How does a helical protein grip a surface made mostly of loops? This site on an N-acetyltransferase combines a proline-rich N-terminal segment with a second patch of loop and strand. Prolines offer nonpolar rings but no backbone NH to donate a hydrogen bond, and here they lie close to acidic and basic side chains. A binder has to cover the nonpolar surface while accommodating the polar groups around it.

Target sequence: MTARPPLVPDDFALPQPPATDRYRLEPLGPQHNESDHAAWTGSIDHIRATPGFEQGSWPPADGMTPQANLADLRRHADDFARRVGFTYTVLSVPDGEVIGCVYVYGSRTEPGTVDVASWVRADHADLDADLYRVVRGWLTTAWPFHRLDYAPR

Starting design, an 89-residue minibinder: SDDEEYAEESEAIARARSPEELKEVHKKIDRGYLRRMKRLNKKILAAEKRYGKGSPETKRIKAKVFPKMEKVEDQYERKANRIKRLLAQ

Structure prediction before any mutation:
Amino acid sequence: MTARPPLVPDDFALPQPPATDRYRLEPLGPQHNESDHAAWTGSIDHIRATPGFEQGSWPPADGMTPQANLADLRRHADDFARRVGFTYTVLSVPDGEVIGCVYVYGSRTEPGTVDVASWVRADHADLDADLYRVVRGWLTTAWPFHRLDYAPR
Amino acid sequence: SDDEEYAEESEAIARARSPEELKEVHKKIDRGYLRRMKRLNKKILAAEKRYGKGSPETKRIKAKVFPKMEKVEDQYERKANRIKRLLAQ
């Protein structure tokens, strides 16, 4: 398929992802598959109602197999290594379970814009606005992005 | 000029004779893309600082810059796809 350009230079030191007393972010990888799959398949309607997800095809209403989810996570990890997209899992403190995800990718429609989306589990809906503000602040201060499209809360 | 840089990038792809050389050319093309986009973004940021983000002057500048950004993306896509095909050989 079409090769995507990098979002940041190869010598850009990736900033430490944020952490609060309730959650922390780390790069999404295959090791998160079981918890990630459980998190979003248990919250499909909630995620589809989240700002930024209303018009998309993900999450599918019928879910997907753990194997299909693992393939998606491997793709996100590969994108991360190539610097064409940065996906972070949101882990609960202190339990370390997946409670959300943050996607940072180049816009498909507006050149030079970075599209950001995030979701939280339905039973952590109270964190959604805080996650938005923390992530937006992090992306606007620590990264060299000029325009973000991140549906506000 | 950007046209001269695009021609040099195309020549560098054509001259590369190993996967290692192609990967180094790809890095050069990545850096060129980011430099051109940064330059174009600076024009928008300067307009926003001077005229305000929603001003008619800023909108006119965006209307001139966005097509140039589209060209930068089109040039990158063509070169990155060519490198991908060559690496698959």

All structures and effects described here come from computational prediction, and none has been confirmed by experiment.

The binder meets the target with helices 2 and 3. One end of the interface faces target residues M1 to D10, and the other faces the target's E110 to G112 loop, H146 and the strand residue R147. Each mutant carries one replacement in the binder and is compared with the template, the best design up to that point.

## Mutant 1: L34I

Binder L34, on helix 2, rests against target P6, V8 and P9. Replacing it with isoleucine is expected to reduce affinity sharply, so the starting design remains the template.

I34 touches the same residues, and binder K38 gains contact with target H146, so the contacts alone do not explain the loss. Isoleucine branches closer to the backbone than leucine, which may give it a poorer fit against this segment.

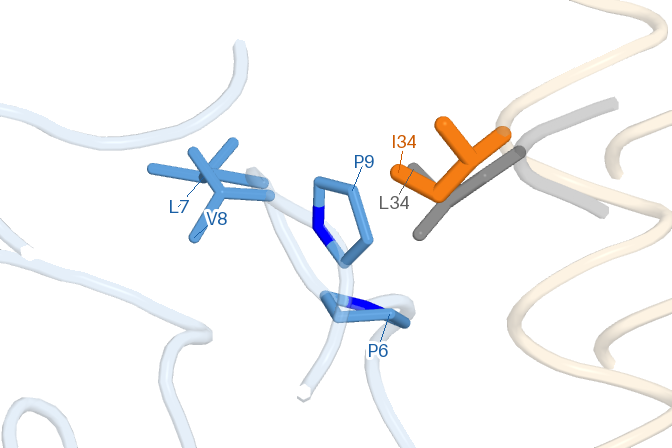
L34I beside target P6, L7, V8 and P9, with the old side chain in gray, the new one in orange and target residues in blue. In every panel, a dashed line is a polar contact in that particular model; the text counts only contacts that most of the models share.

## Mutant 2: L34Y

The same leucine, lying against target P6, V8 and P9, now becomes tyrosine. This mutant ranks far lower than the template and is set aside.

Y34 adds contact with target L7 and hydrogen bonds to the backbone of P6 and V8. Elsewhere, binder E70 and E73 lose target P111, and binder D30 comes close to the like-charged target D10. Accommodating the hydroxyl may shift the interface at a cost that the new hydrogen bonds do not repay.

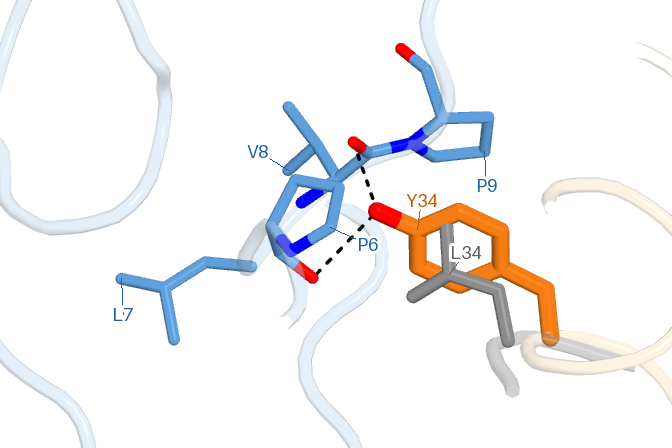
L34Y with target P6, L7, V8 and P9.

## Mutant 3: L34F

Phenylalanine takes the place of L34 next to target P6, V8 and P9. The mutant outperforms the template in silico, and L34F is carried forward.

F34 keeps those contacts and extends to target L7. Binder K62 also forms a salt bridge with target E110, although binder D30 leaves P6 and E73 leaves P111. A flat, nonpolar ring probably suits the proline-rich surface, giving broader coverage than leucine or isoleucine without tyrosine's hydroxyl to accommodate.

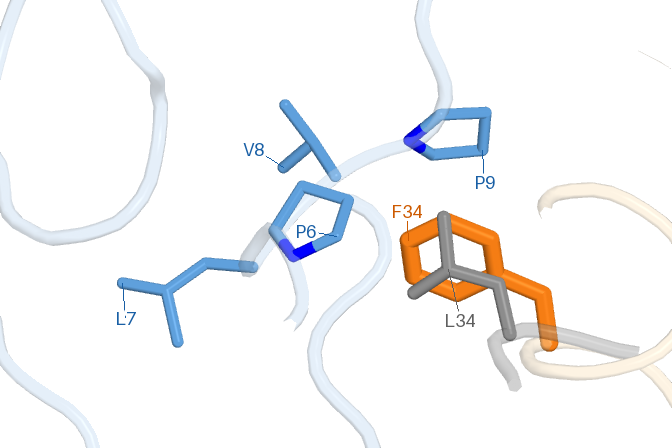
L34F with target P6, L7, V8 and P9.

## Mutant 4: D30Q

Binder D30, one helical turn from F34, only grazes target D10, another acid. Glutamine here is expected to enhance affinity, and the template now carries both L34F and D30Q.

Q30 lies against target P9 and D10 and hydrogen bonds to both the side chain and the backbone of D10. Farther along, binder E77 gains target R4 and binder N81 gains T2. The likely reason is that a longer, neutral amide removes a charge repulsion and supplies a donor that can reach D10.

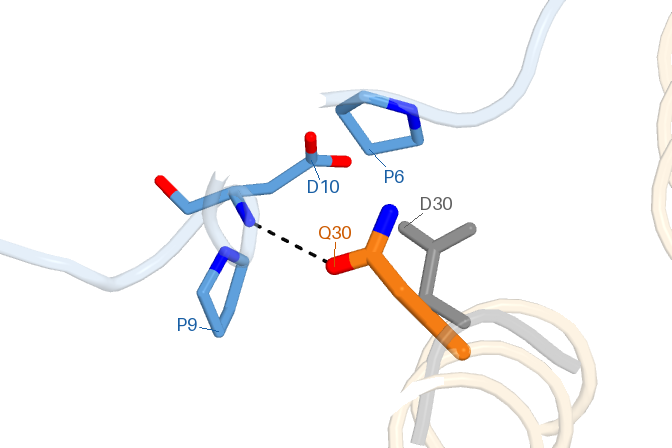
D30Q with target P6, P9 and D10.

## Mutant 5: E73M

In the current template, binder E73 on helix 3 touches target P5. With methionine in its place, the design ranks about level, and E73 stays.

M73 keeps the P5 contact and adds no other. The carbon portion of glutamate may already supply what this proline needs, leaving little for a more hydrophobic chain to gain.

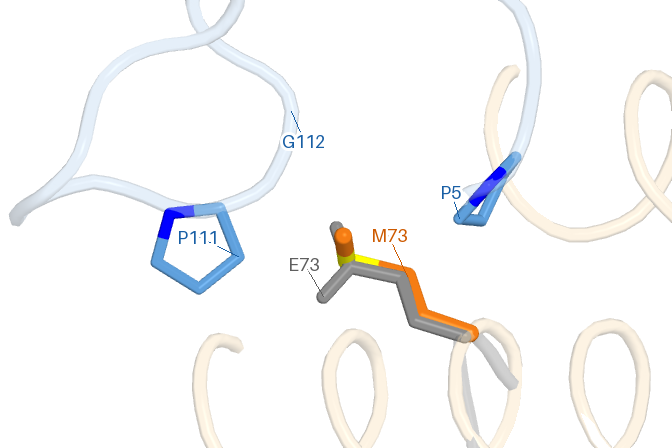
E73M with target P5, P111 and G112.

## Mutant 6: Y33F

Binder Y33, on helix 2, also leans on target P5, and phenylalanine removes just its hydroxyl. Predicted affinity is essentially unchanged, so the template keeps Y33.

F33 still meets P5, while binder N81 loses target T2. The ring probably makes the contact here. A hydroxyl that seems costly at position 34 appears neutral at the neighboring position.

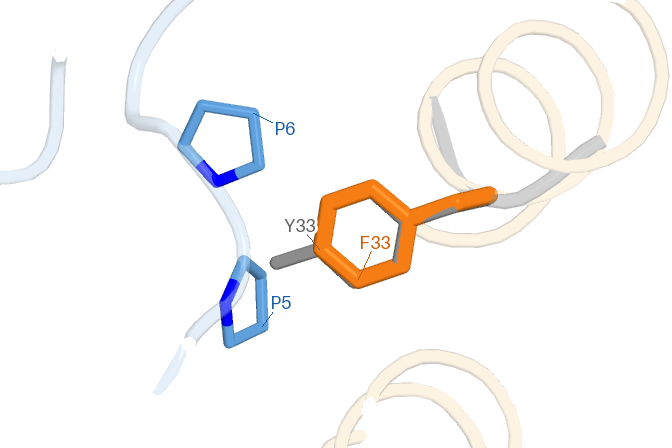
Y33F with target P5 and P6.

## Mutant 7: Q30Y

Binder Q30, which touches target P9 and hydrogen bonds to D10, is replaced by tyrosine. The mutant underperforms in silico by a wide margin, and Q30 is retained.

Y30 gives up D10, lies against target P6, V8 and P9, and hydrogen bonds to the P6 backbone. Binder F34 loses P6, L7 and V8 and picks up target P144. The two rings apparently compete for the same surface, so this replacement disrupts the contacts at both positions.

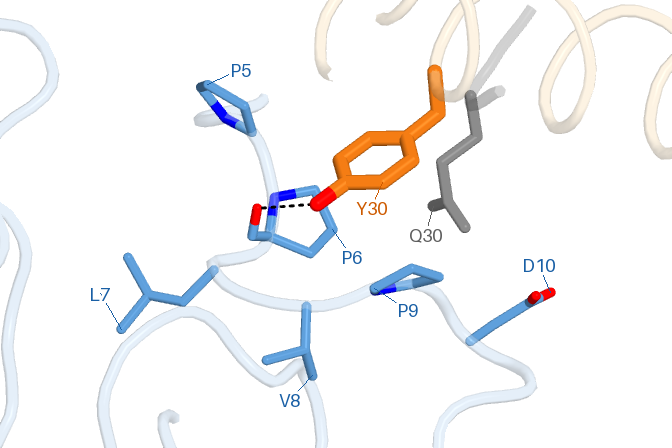
Q30Y with the target segment from P5 to D10.

## Mutant 8: K38L

Binder K38, on helix 2, sits against target H146. Exchanging it for leucine makes no clear difference in silico, and the template stands.

L38 maintains that contact, while binder N41 loses target G112 and binder N81 loses T2. Either side chain can lay carbon atoms against the histidine, which suggests that the positive charge adds little.

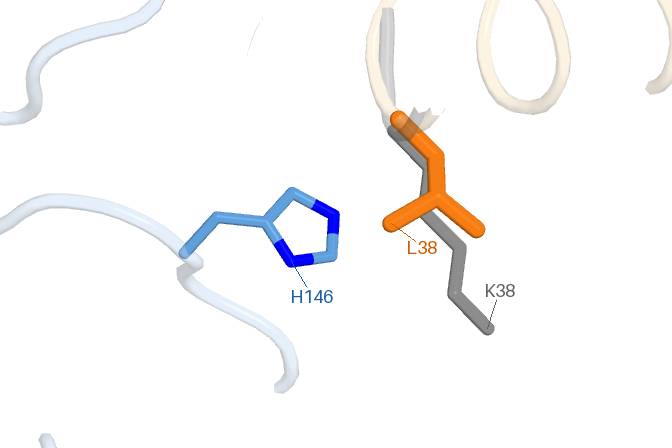
K38L with target H146.

## Mutant 9: E48L

Binder E48, on helix 2, forms a salt bridge with target R147, and the replacement is an uncharged leucine. The two designs rank about the same, so E48 remains.

L48 only brushes R147. Binder N41 trades its packing against G112 and R147 for a hydrogen bond to R147. That bond may compensate, or the salt bridge may be worth little, as is common for ion pairs exposed to water.

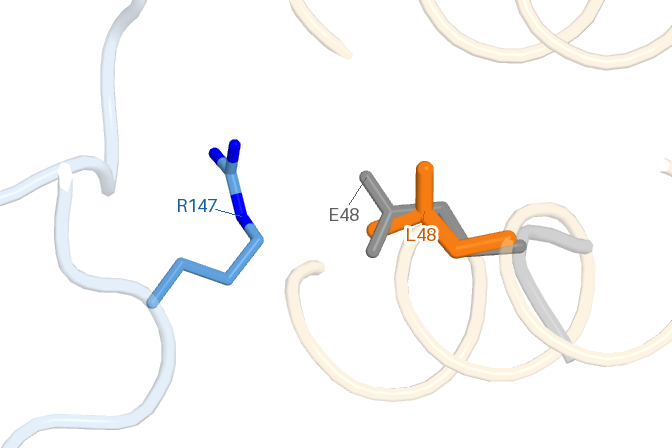
E48L with target R147.

## Mutant 10: K84E

Binder K84, near the end of helix 3, has only slight contact with target M1. Reversing its charge with glutamate is expected to leave affinity much as it is, and the replacement is not adopted.

E84 makes faint contact with target M1 and A3. The position is probably too peripheral for its charge to matter.

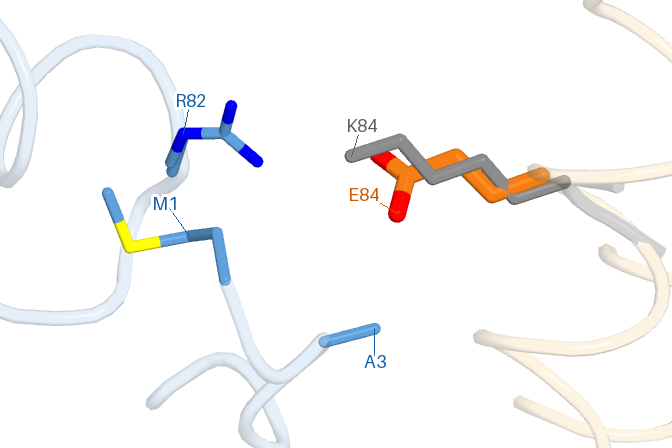
K84E with target M1, A3 and R82.

## Mutant 11: M37I

Binder M37, on helix 2, just reaches target G112 in the template. An isoleucine here performs comparably in silico, and methionine is kept.

The shorter I37 has no consistent contact with the target. Losing so marginal a contact appears to cost little.

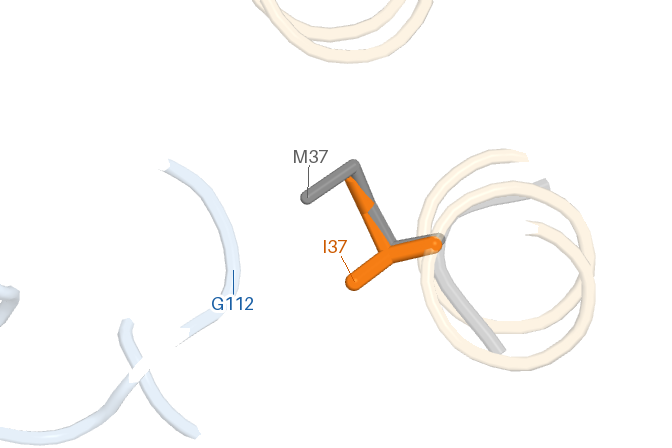
M37I with target G112.

## Mutant 12: K84R

Binder K84, still at the fringe of target M1, now becomes arginine. The ranking scarcely moves, and the template is unchanged.

R84 meets M1 just as lightly. Lysine, glutamate and arginine all fare alike, consistent with a position that mostly faces solvent.

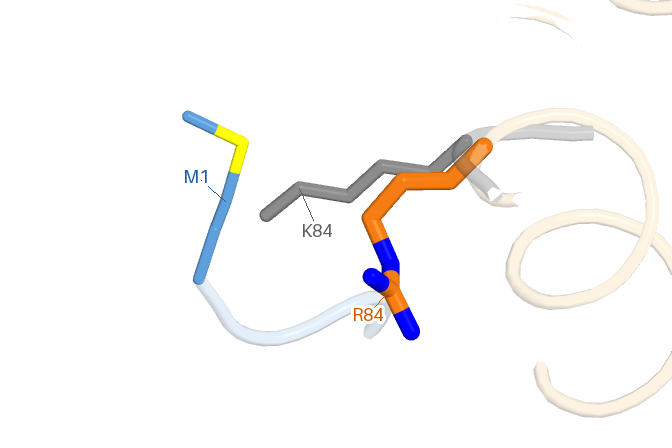
K84R with target M1.

## Mutant 13: E70S

Binder E70, on helix 3, lies against target P111 and is shortened to serine. No appreciable change in affinity is predicted, so E70 stays.

S70 keeps only a trace of the P111 contact, and binder N41 loses target G112. Binder F66 and M69 also cover P111, which may make the contribution of E70 dispensable.

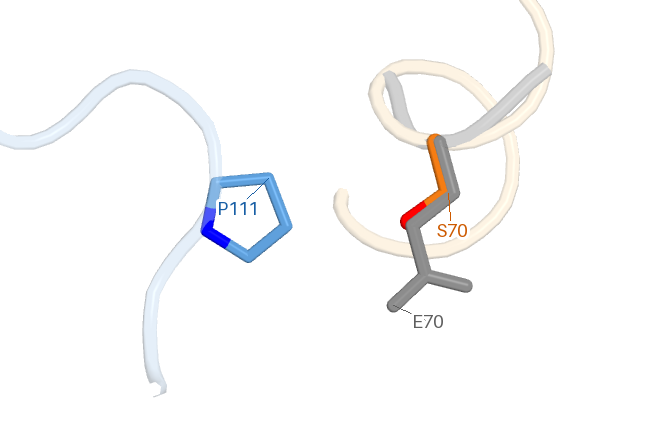
E70S with target P111.

## Mutant 14: F66H

Binder F66, on helix 3, covers target E110 and P111. The histidine mutant ranks alongside the template, which retains F66.

H66 touches the same residues. Binder N41 gains a hydrogen bond to target R147, and binder E77 loses R4. This partly charged loop seems to accept a smaller, more polar ring as readily as a nonpolar one.

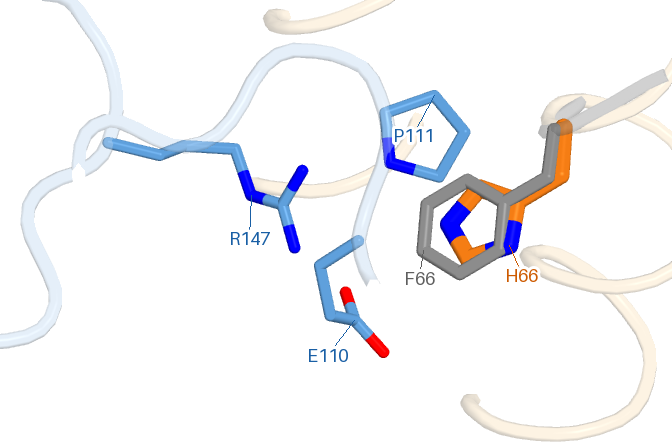
F66H with target E110, P111 and R147.

## Mutant 15: I44V

Binder I44, on helix 2, rests on target R147, and valine trims it by one carbon. The mutant neither outperforms nor underperforms in silico to any clear degree, and I44 is kept.

V44 still reaches R147, so the extra carbon is probably unnecessary for this contact.

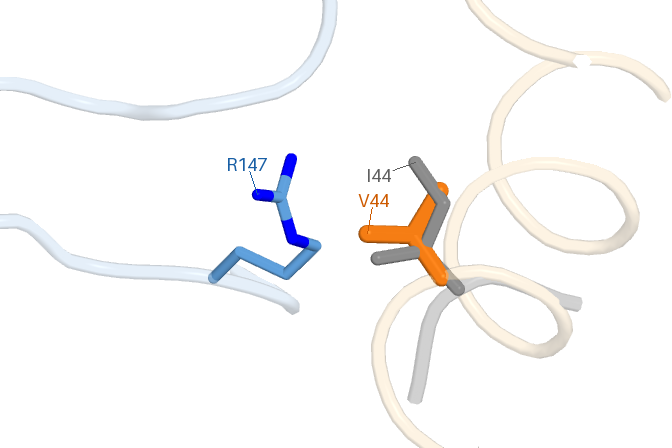
I44V with target R147.

## Mutant 16: E48D

Binder E48, the salt bridge partner of target R147, becomes aspartate, with the same charge on a shorter chain. Expected affinity stays about the same, and the template keeps E48.

D48 makes no lasting contact with the target, while binder N41 again hydrogen bonds to R147. Both replacements at position 48 suggest that the salt bridge is expendable, at least when N41 supplies that bond.

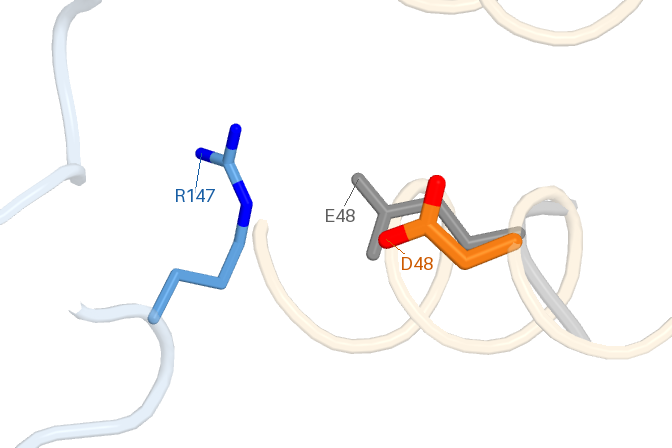
E48D with target R147.

## The resulting design

The best design is mutant 4, which carries L34F and D30Q. It ranks far higher than the starting design, and its interface is predicted with confidence.

Final sequence: SDDEEYAEESEAIARARSPEELKEVHKKIQRGYFRRMKRLNKKILAAEKRYGKGSPETKRIKAKVFPKMEKVEDQYERKANRIKRLLAQ

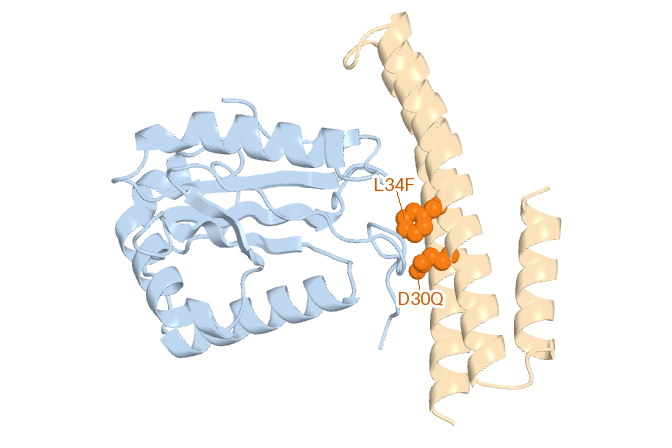
The whole final complex, with the target in pale blue, the binder in pale orange and the side chains that differ from the start as orange spheres.

## What this target wants

The predictions are most sensitive to binder positions 30 and 34, which face target P6 to D10. At 34 they favor phenylalanine, a nonpolar ring spanning P6 to P9. At 30 they favor glutamine, a neutral hydrogen bond donor long enough to reach D10.

The surrounding contacts are more tolerant when changed one at a time. Target P5 accepts either ring tested at binder position 33, and glutamate or methionine at 73. The patch around target P111, H146 and R147 accepts the alternatives tried at binder positions 37, 38, 44, 48, 66 and 70, and either charge serves at 84. Binder N41, M69, Y76, E77 and N81 also line the interface, but their importance is untested.

The predictions argue against isoleucine or tyrosine at 34, against an acid at 30 facing target D10, and against a tyrosine at 30 that crowds F34. They favor a close nonpolar fit to the proline-rich segment, with hydrogen bonds placed where they leave that fit intact.